Q: The target is mouse beta-microseminoprotein.

Target sequence: VCSIENREIFPNQMSDDCMDADGNKHFLNTPWKKNCTWCSCDKTSITCCTNATRPLSYDKDNCDVQFHPENCTYSVVDRKNPGKTCRVDSWTM

Starting binder: SRREEVYEVAKEAIKEVREEAKKNGKEWIVDHMEKNLKLFKKNPGISEGEALEEFIDFLAALAKNENLRKVAEKAIKKLEKLMQ

Folding the sequences together gives this model.
């Protein structure tokens, strides 16, 4: 899934490079990776995409989604007993 | 099968948009779409409908670029036929 955010433009900017939220500079149209997410910028926006599949249909009343950044995956666990998994009926990407 | 048809049409859509995306600095989005195509093929828990919606979302992101709009919208229409 991808998202697009408007780019902050500074009047004294010496290059078209964009700056991420952590203060790192990136060349235009050159992707960088952070926390399972790939991003790049152009002159007007920053676009970020991830490929982790997400649970779509599950028991939302009794189950919580957990994200695992070590392998970029999601799991669904019983809210009262997080050691137990919940059935996921469908996934989205 | 419908699943195979979705795979092949999405694969062709990726081919159709890659060259213009490359010219416009957006090939990385096509690369992510291709990774999602491989995930769809490998994961039967991803339905054809959810896969189609995601592929259309990638193409819609490309279509925001004026130079990519025509080729991306053409690909979107092909995928939309498979949703119904």
């Amino acid at each position: 899934v991808c998202s697009i955010e408007n780019r902050e433009i500074f009047p004294n900017q010496m290059s078209d490079d964009c700056m991420d939220a952590d203060g790192n500079k990136h060349f235009l149209n050159t992707p960088w990776k952070k926390n399972c997410t790939w991003c790049s910028c152009d002159k007007t926006s920053i676009t970020c995409c991830t490929n982790a599949t997400r649970p779509l249909s599950y028991d939302k009343d009794n189950c919580d989604v957990q994200f695992h950044p070590e392998n970029c995956t999601y799991s669904v666990v019983d809210r009262k007993n997080p050691g137990k998994t919940c059935r996921v009926d469908s996934w989205t990407m | 099968s419908r699943r195979e048809e979705v795979y092949e049409v999405a694969k062709e859509a990726i081919k159709e948009v890659r060259e213009e995306a490359k010219k416009n600095g957006k090939e990385w989005i096509v690369d992510h779409m291709e990774k999602n195509l491989k995930l769809f093929k490998k994961n039967p828990g991803i339905s054809e409908g959810e896969a189609l919606e995601e592929f259309i979302d990638f193409l819609a992101a490309l279509a925001k670029n004026e130079n990519l709009r025509k080729v991306a919208e053409k690909a979107i229409k092909k995928l939309e036929k498979l949703m119904q």

All structures and binding outcomes here are predicted, not measured.

The first mutant carries H32D and N36M in binder helix 2 and E50T in helix 3. H32 lies against target W38 and C49, both H32 and N36 hydrogen-bond to target N51, and E50 only grazes the target. What happens?

A: It is predicted to weaken binding. No reliable pose emerges, so the cause is unclear. The starting binder remains the template, the best design so far.

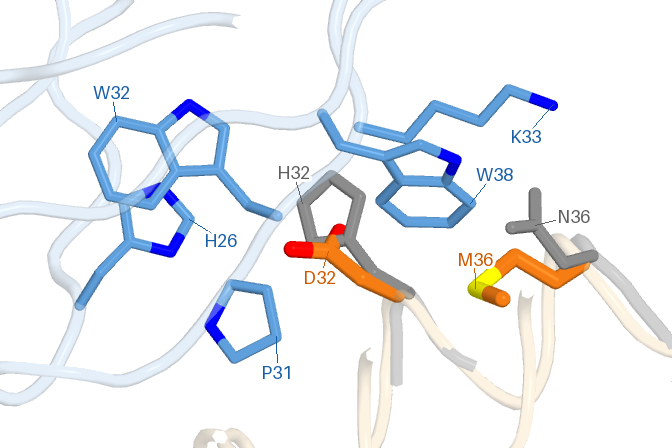
H32D and N36M near target P31, W32 and W38, with the old binder overlaid on the new pose, old side chains gray, new ones orange and target residues blue. Dashes in these pictures mark polar contacts in a single prediction; only those that persist from model to model count as bonds in the text.

Q: What about W28H, H32N and F58V? W28, in helix 2, covers target P31, W38, T47 and C49 and hydrogen-bonds to S40. F58, in helix 3, touches target C2 and C49.

A: Predicted binding is about unchanged. H28 keeps the bond to target S40, and N32 bonds to target N51 and the T50 backbone, perhaps offsetting lost packing.

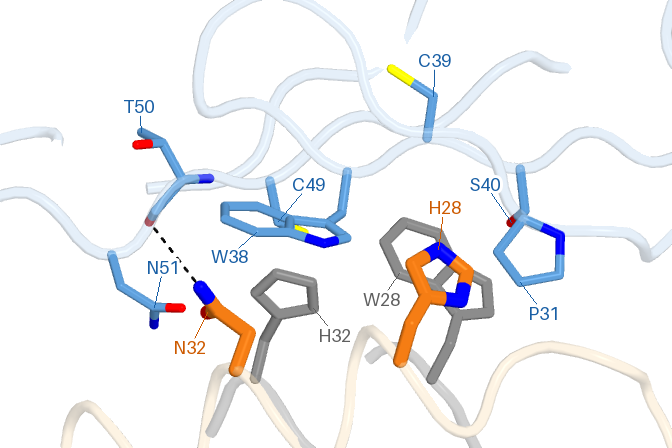
W28H and H32N with target W38, S40, T50 and N51.

Q: And W28F with G45N? Loop residue G45 shares a backbone hydrogen bond with target W91.

A: A slight weakening is predicted, with the pose uncertain. Phenylalanine cannot make tryptophan's side-chain hydrogen bond, but either change could be responsible.

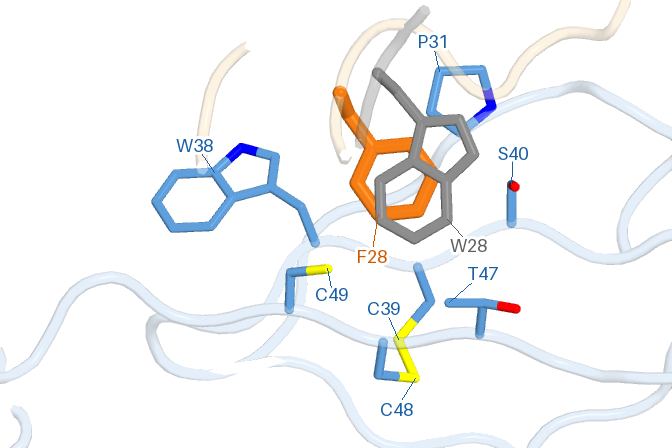
W28F with target P31, W38, S40 and C49.

Q: Suppose W28F comes with K26L, replacing the helix 2 lysine that salt-bridges target D42?

A: That pair is predicted to weaken binding. No dependable placement is found, though losing the charge pair is a plausible cost.

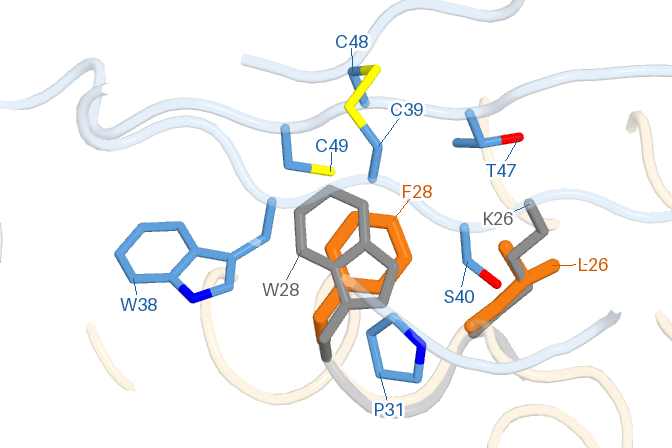
W28F and K26L near target W38, S40 and T47, with the old binder overlaid.

Q: How about W28F, H32A and N36L, where the old residues bond to target S40 and N51?

A: Modelled binding holds level. F28 covers much the same patch, and binder G25 and K26 now bond to target S40, possibly compensating. Tryptophan appears dispensable.

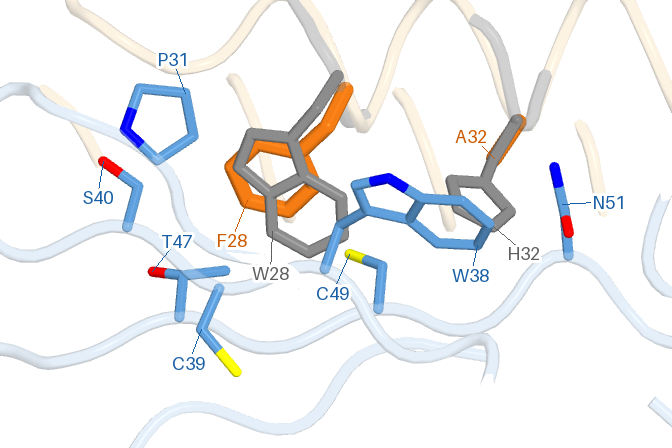
W28F and H32A near target W38, S40 and N51, with the old binder overlaid.

Q: What of N36L, E50T and E54Q? E54, in helix 3, bonds to the target's V1 backbone and touches its M93.

A: Little difference is predicted. L36 and Q54 rest against target M93. Bonds to target V1 and N51 go, but binder D57 gains one to the target's C2 backbone, which may balance them.

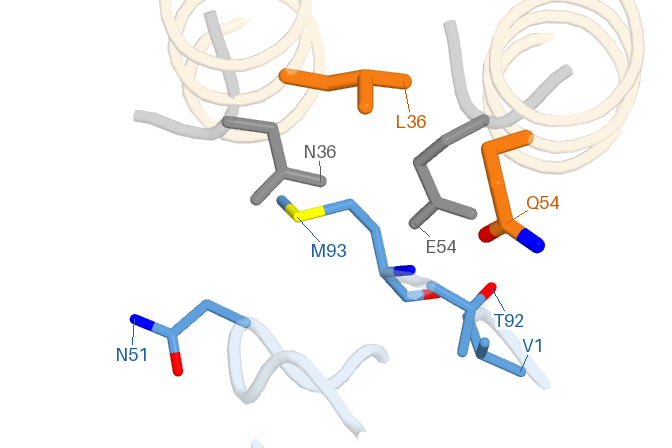
E54Q and N36L with target V1, N51 and M93.

Q: And H32T with E54Y, at positions bonding to target N51 and V1?

A: Binding is predicted to weaken. The pose is too uncertain to show why.

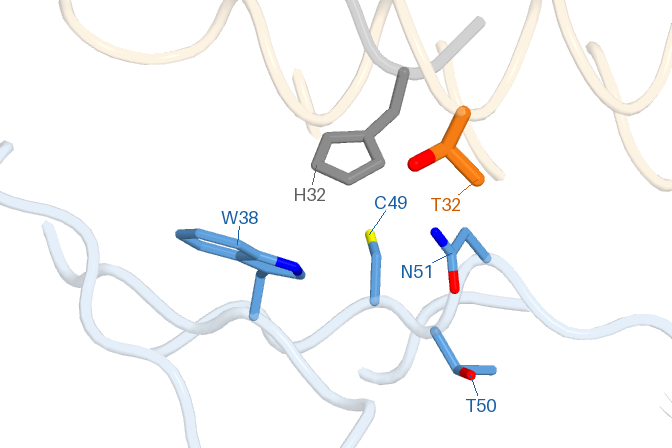
H32T with target W38, C49 and N51.

Q: What do K35M and E50F do? K35, in helix 2, leans on target N51, while E50 skims target L56, W91 and T92.

A: These hydrophobic replacements are predicted to weaken binding, with no trustworthy contacts to explain it. The template is still the starting binder.

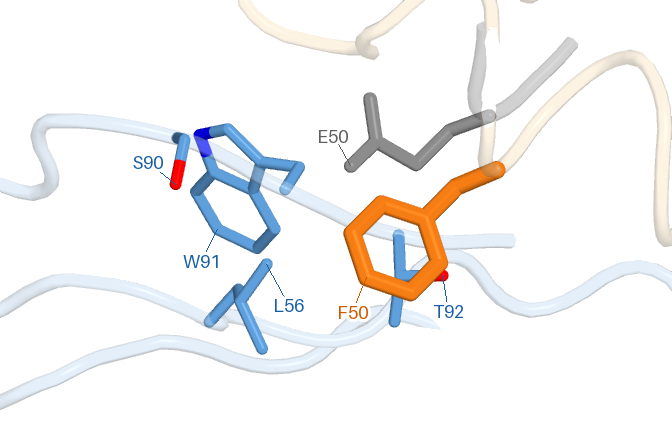
E50F with target L56, W91 and T92.

Q: What about H32M and E53K? H32 meets target W38, C49 and N51, whereas E53, in helix 3, has no lasting contact.

A: This mutant is predicted to strengthen binding greatly and becomes the template. M32 gives up histidine's hydrogen bonds and lies along target W38, C49, T50 and N51. A flexible, nonpolar chain plausibly suits that aromatic and sulfur-bearing surface. Binder K26 switches from target D42 to S40. K53 makes no consistent contact, but its charge reversal could contribute.

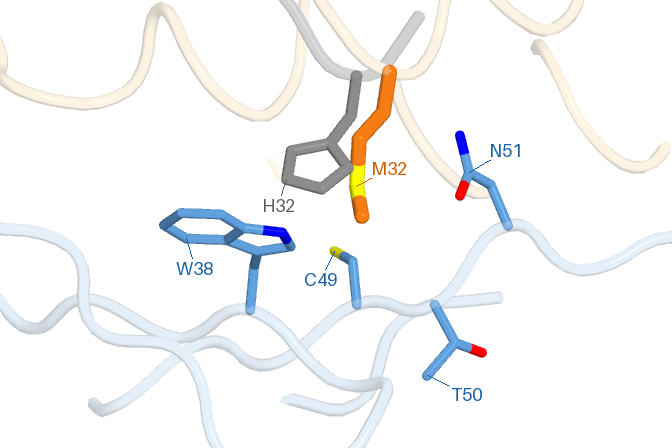
H32M with target W38, C49, T50 and N51.

Q: On that template, how do W28F, A51L and A61V fare? W28 still bonds to target S40. In helix 3, A51 brushes target M93 and A61 touches target C2.

A: They are predicted to strengthen binding slightly, and all are carried forward. F28 retains the patch around target W38, V61 extends to target I4, and L51 remains marginal. Binder G25 bonds to target S40, and K26 regains target D42. The gain may come from these small adjustments together.

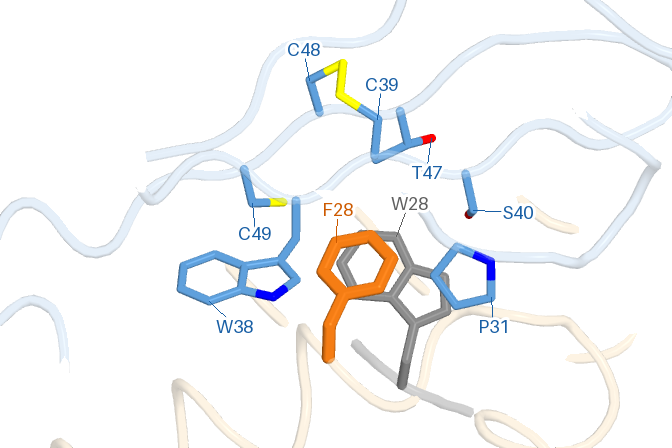
W28F with target P31, W38, S40 and C49.

Q: Next, G45N and F58N? G45 now only skirts target D89 to W91, and F58 rests on target C2.

A: Weaker binding is predicted. N58 hardly reaches that cysteine, and binder M32 loses target W38 and T50. Since valine was tolerated at 58 earlier, polarity may matter more than size there, though G45N could share the blame.

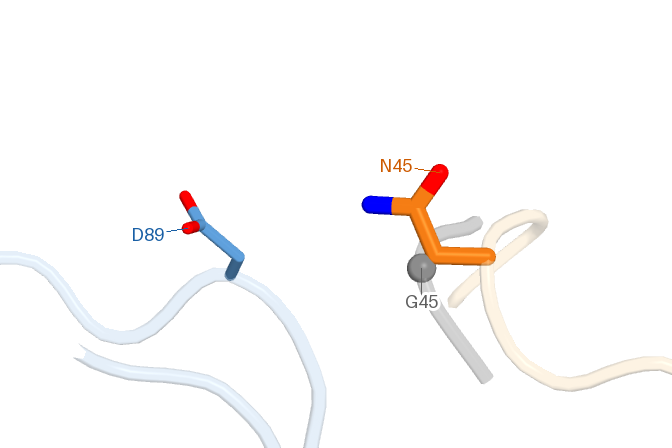
G45N with target D89.

Q: And K26L with V61A? K26 bonds to target S40 and D42, and V61 contacts target C2 and I4.

A: The pair is predicted to weaken binding. L26 merely touches target T47, A61 loses target I4, and binder N65 also releases target D42. Leaving that acid without these partners is a likely cost.

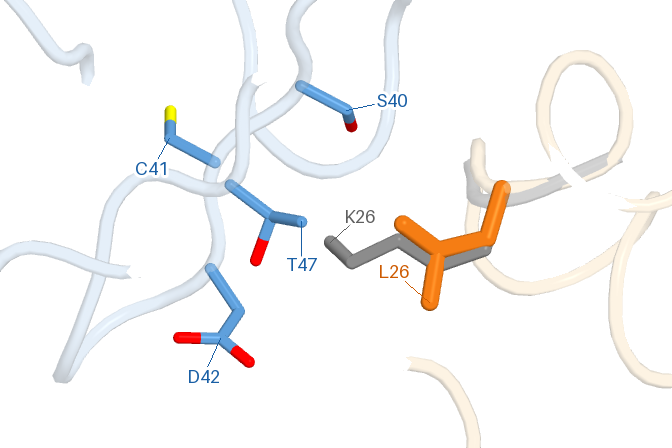
K26L with target S40, D42 and T47.

Q: What about F28Y and N65R? F28 sits on the target's W38 patch, and loop residue N65 bonds to target D42.

A: Predicted binding barely moves, so the template stays. Y28 bonds to target S40 and the T47 backbone, while R65 pairs with target D42 and N29. New polar bonds may only repay the cost of shedding water.

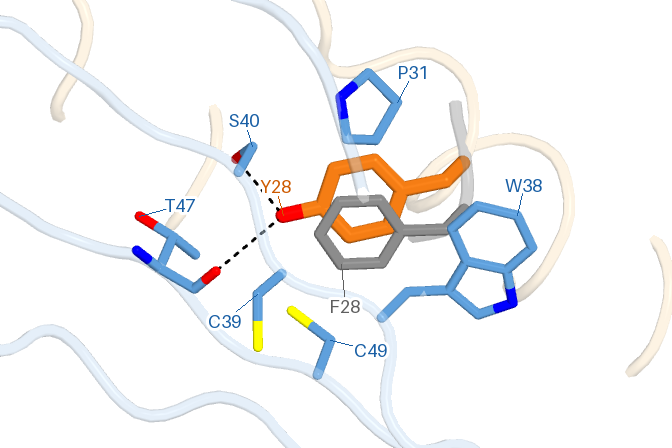
F28Y with target W38, S40 and T47.

Q: How about V9A, M32V and N43Y? V9, in helix 1, has no regular target contact, M32 spans target W38 and C49 to N51, and N43 touches target W91.

A: A large weakening is predicted. V32 leaves methionine's patch for target M93, Y43 meets target S90, and binder K26 loses its salt bridge. Short, branched valine may fit this helical site poorly, although it is not changed alone.

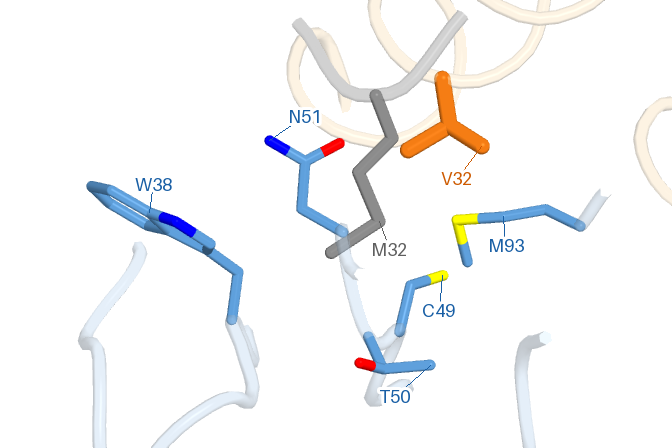
M32V with target W38, C49 and M93.

Q: And G25N, F28Y and M32S? The backbone of loop residue G25 bonds to target S40, while F28 and M32 share target W38 and C49.

A: These are predicted to weaken binding sharply. The binder shifts, Y28 moves toward target W32 and K33, and N25 and K26 lose the bonds to target S40. Tyrosine was tolerated before, so suspicion falls on losing glycine's backbone freedom or methionine's packing.

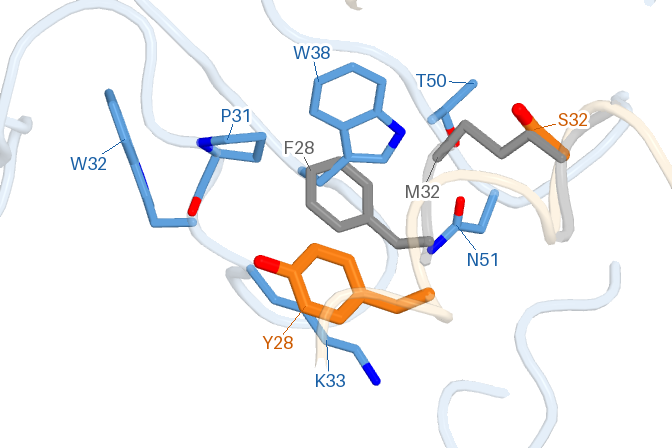
F28Y and M32S near target W32, K33, W38 and N51, with the old binder overlaid.

Q: What do M32N and N36Y give? M32 covers its usual patch, and N36 bonds to target N51 and T53 and touches M93.

A: They are predicted to strengthen binding, and this mutant becomes the template. In a shifted pose, N32 bonds to the target's T50 backbone, and Y36 lies against target W91, T92 and M93. Binder N24 gains a backbone bond to target S40. The aromatic ring probably suits the target's nonpolar tail residues, but neither change can be credited alone.

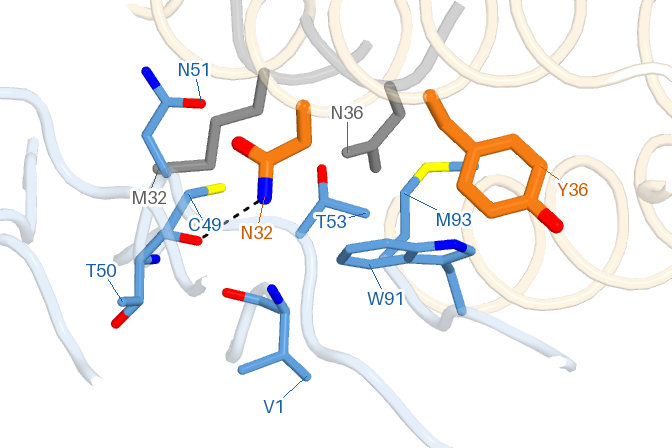
M32N and N36Y with target T50, W91 and M93.

Q: Then K26V and E50K? K26 lies on target S40 and T47 and salt-bridges D42, while E50 scarcely reaches target D89 and S90.

A: Binding is predicted to weaken greatly, and no convincing pose remains. Losing the salt bridge would fit the leucine mutants, though E50K may also matter.

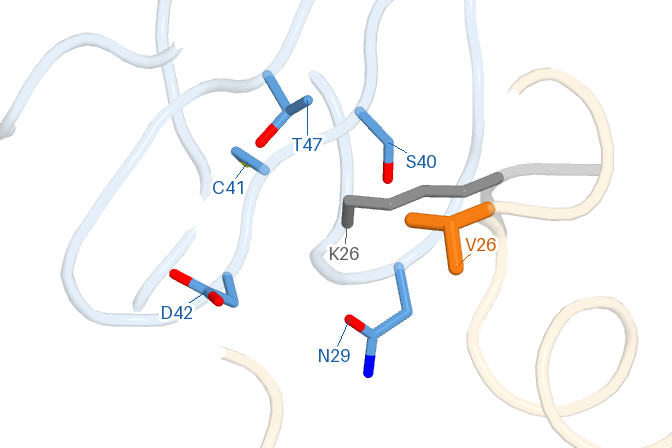
K26V with target S40, D42 and T47.

Q: What if that lysine changes as K26W, alongside E54S and L62M? E54 bonds to target T92 and the M93 backbone, and L62, in helix 3, grazes target I4.

A: Predicted binding is much the same, and the template stands. The binder moves, losing its backbone bonds to target S40. W26 settles on target T30 and P31, S54 touches target M93, and M62 has no stable partner. The large ring may compensate by finding a different surface.

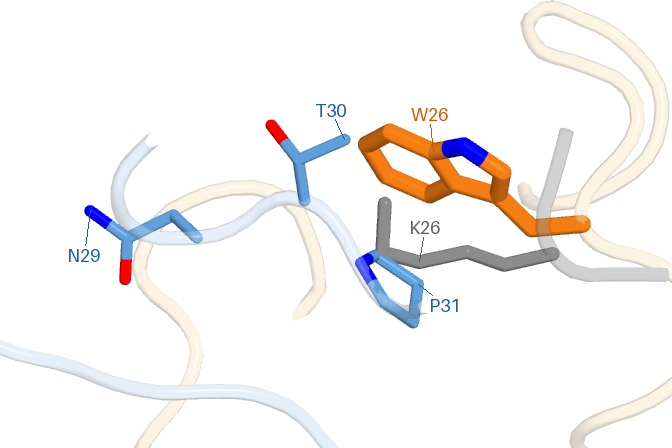
K26W near target N29, T30 and P31, with the old binder overlaid.

Q: Which design is best overall?

A: The one carrying W28F, H32N, N36Y, A51L, E53K and A61V, which is predicted to bind far more strongly than the start, with a confidently modelled interface.

Final binder: SRREEVYEVAKEAIKEVREEAKKNGKEFIVDNMEKYLKLFKKNPGISEGELLKEFIDFLAVLAKNENLRKVAEKAIKKLEKLMQ

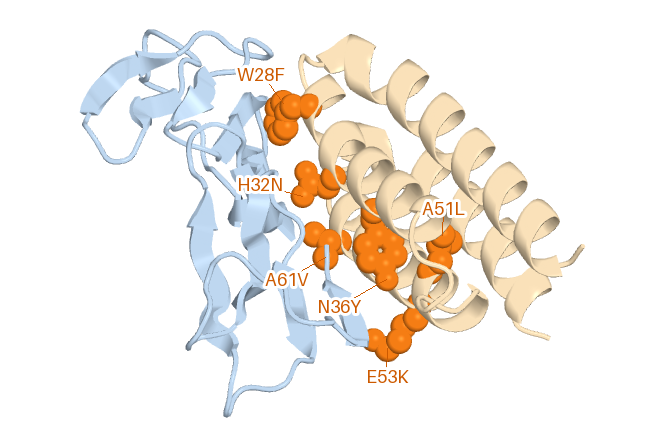
The final complex, with the target pale blue, the binder pale orange and side chains that differ from the start as orange spheres.

Q: So what does this target want from a binder?

A: The predictions favor an aromatic ring at binder position 28 over target P31, W38 and C49, lysine at 26 beside target D42, and backbone bonds from 24 and 25 to target S40. At 32 they favor methionine for packing, or asparagine bonding to the target's T50 backbone when tyrosine at 36 covers target W91 to M93. Nonpolar residues at 58 and 61 suit target C2, while binder E54 and N65 supply hydrogen bonds.

They disfavor leucine or valine at 26 and, more tentatively, replacing G25, asparagine at 58, or aspartate, threonine, valine or serine at 32. Each preference is inferred from changes made in combination.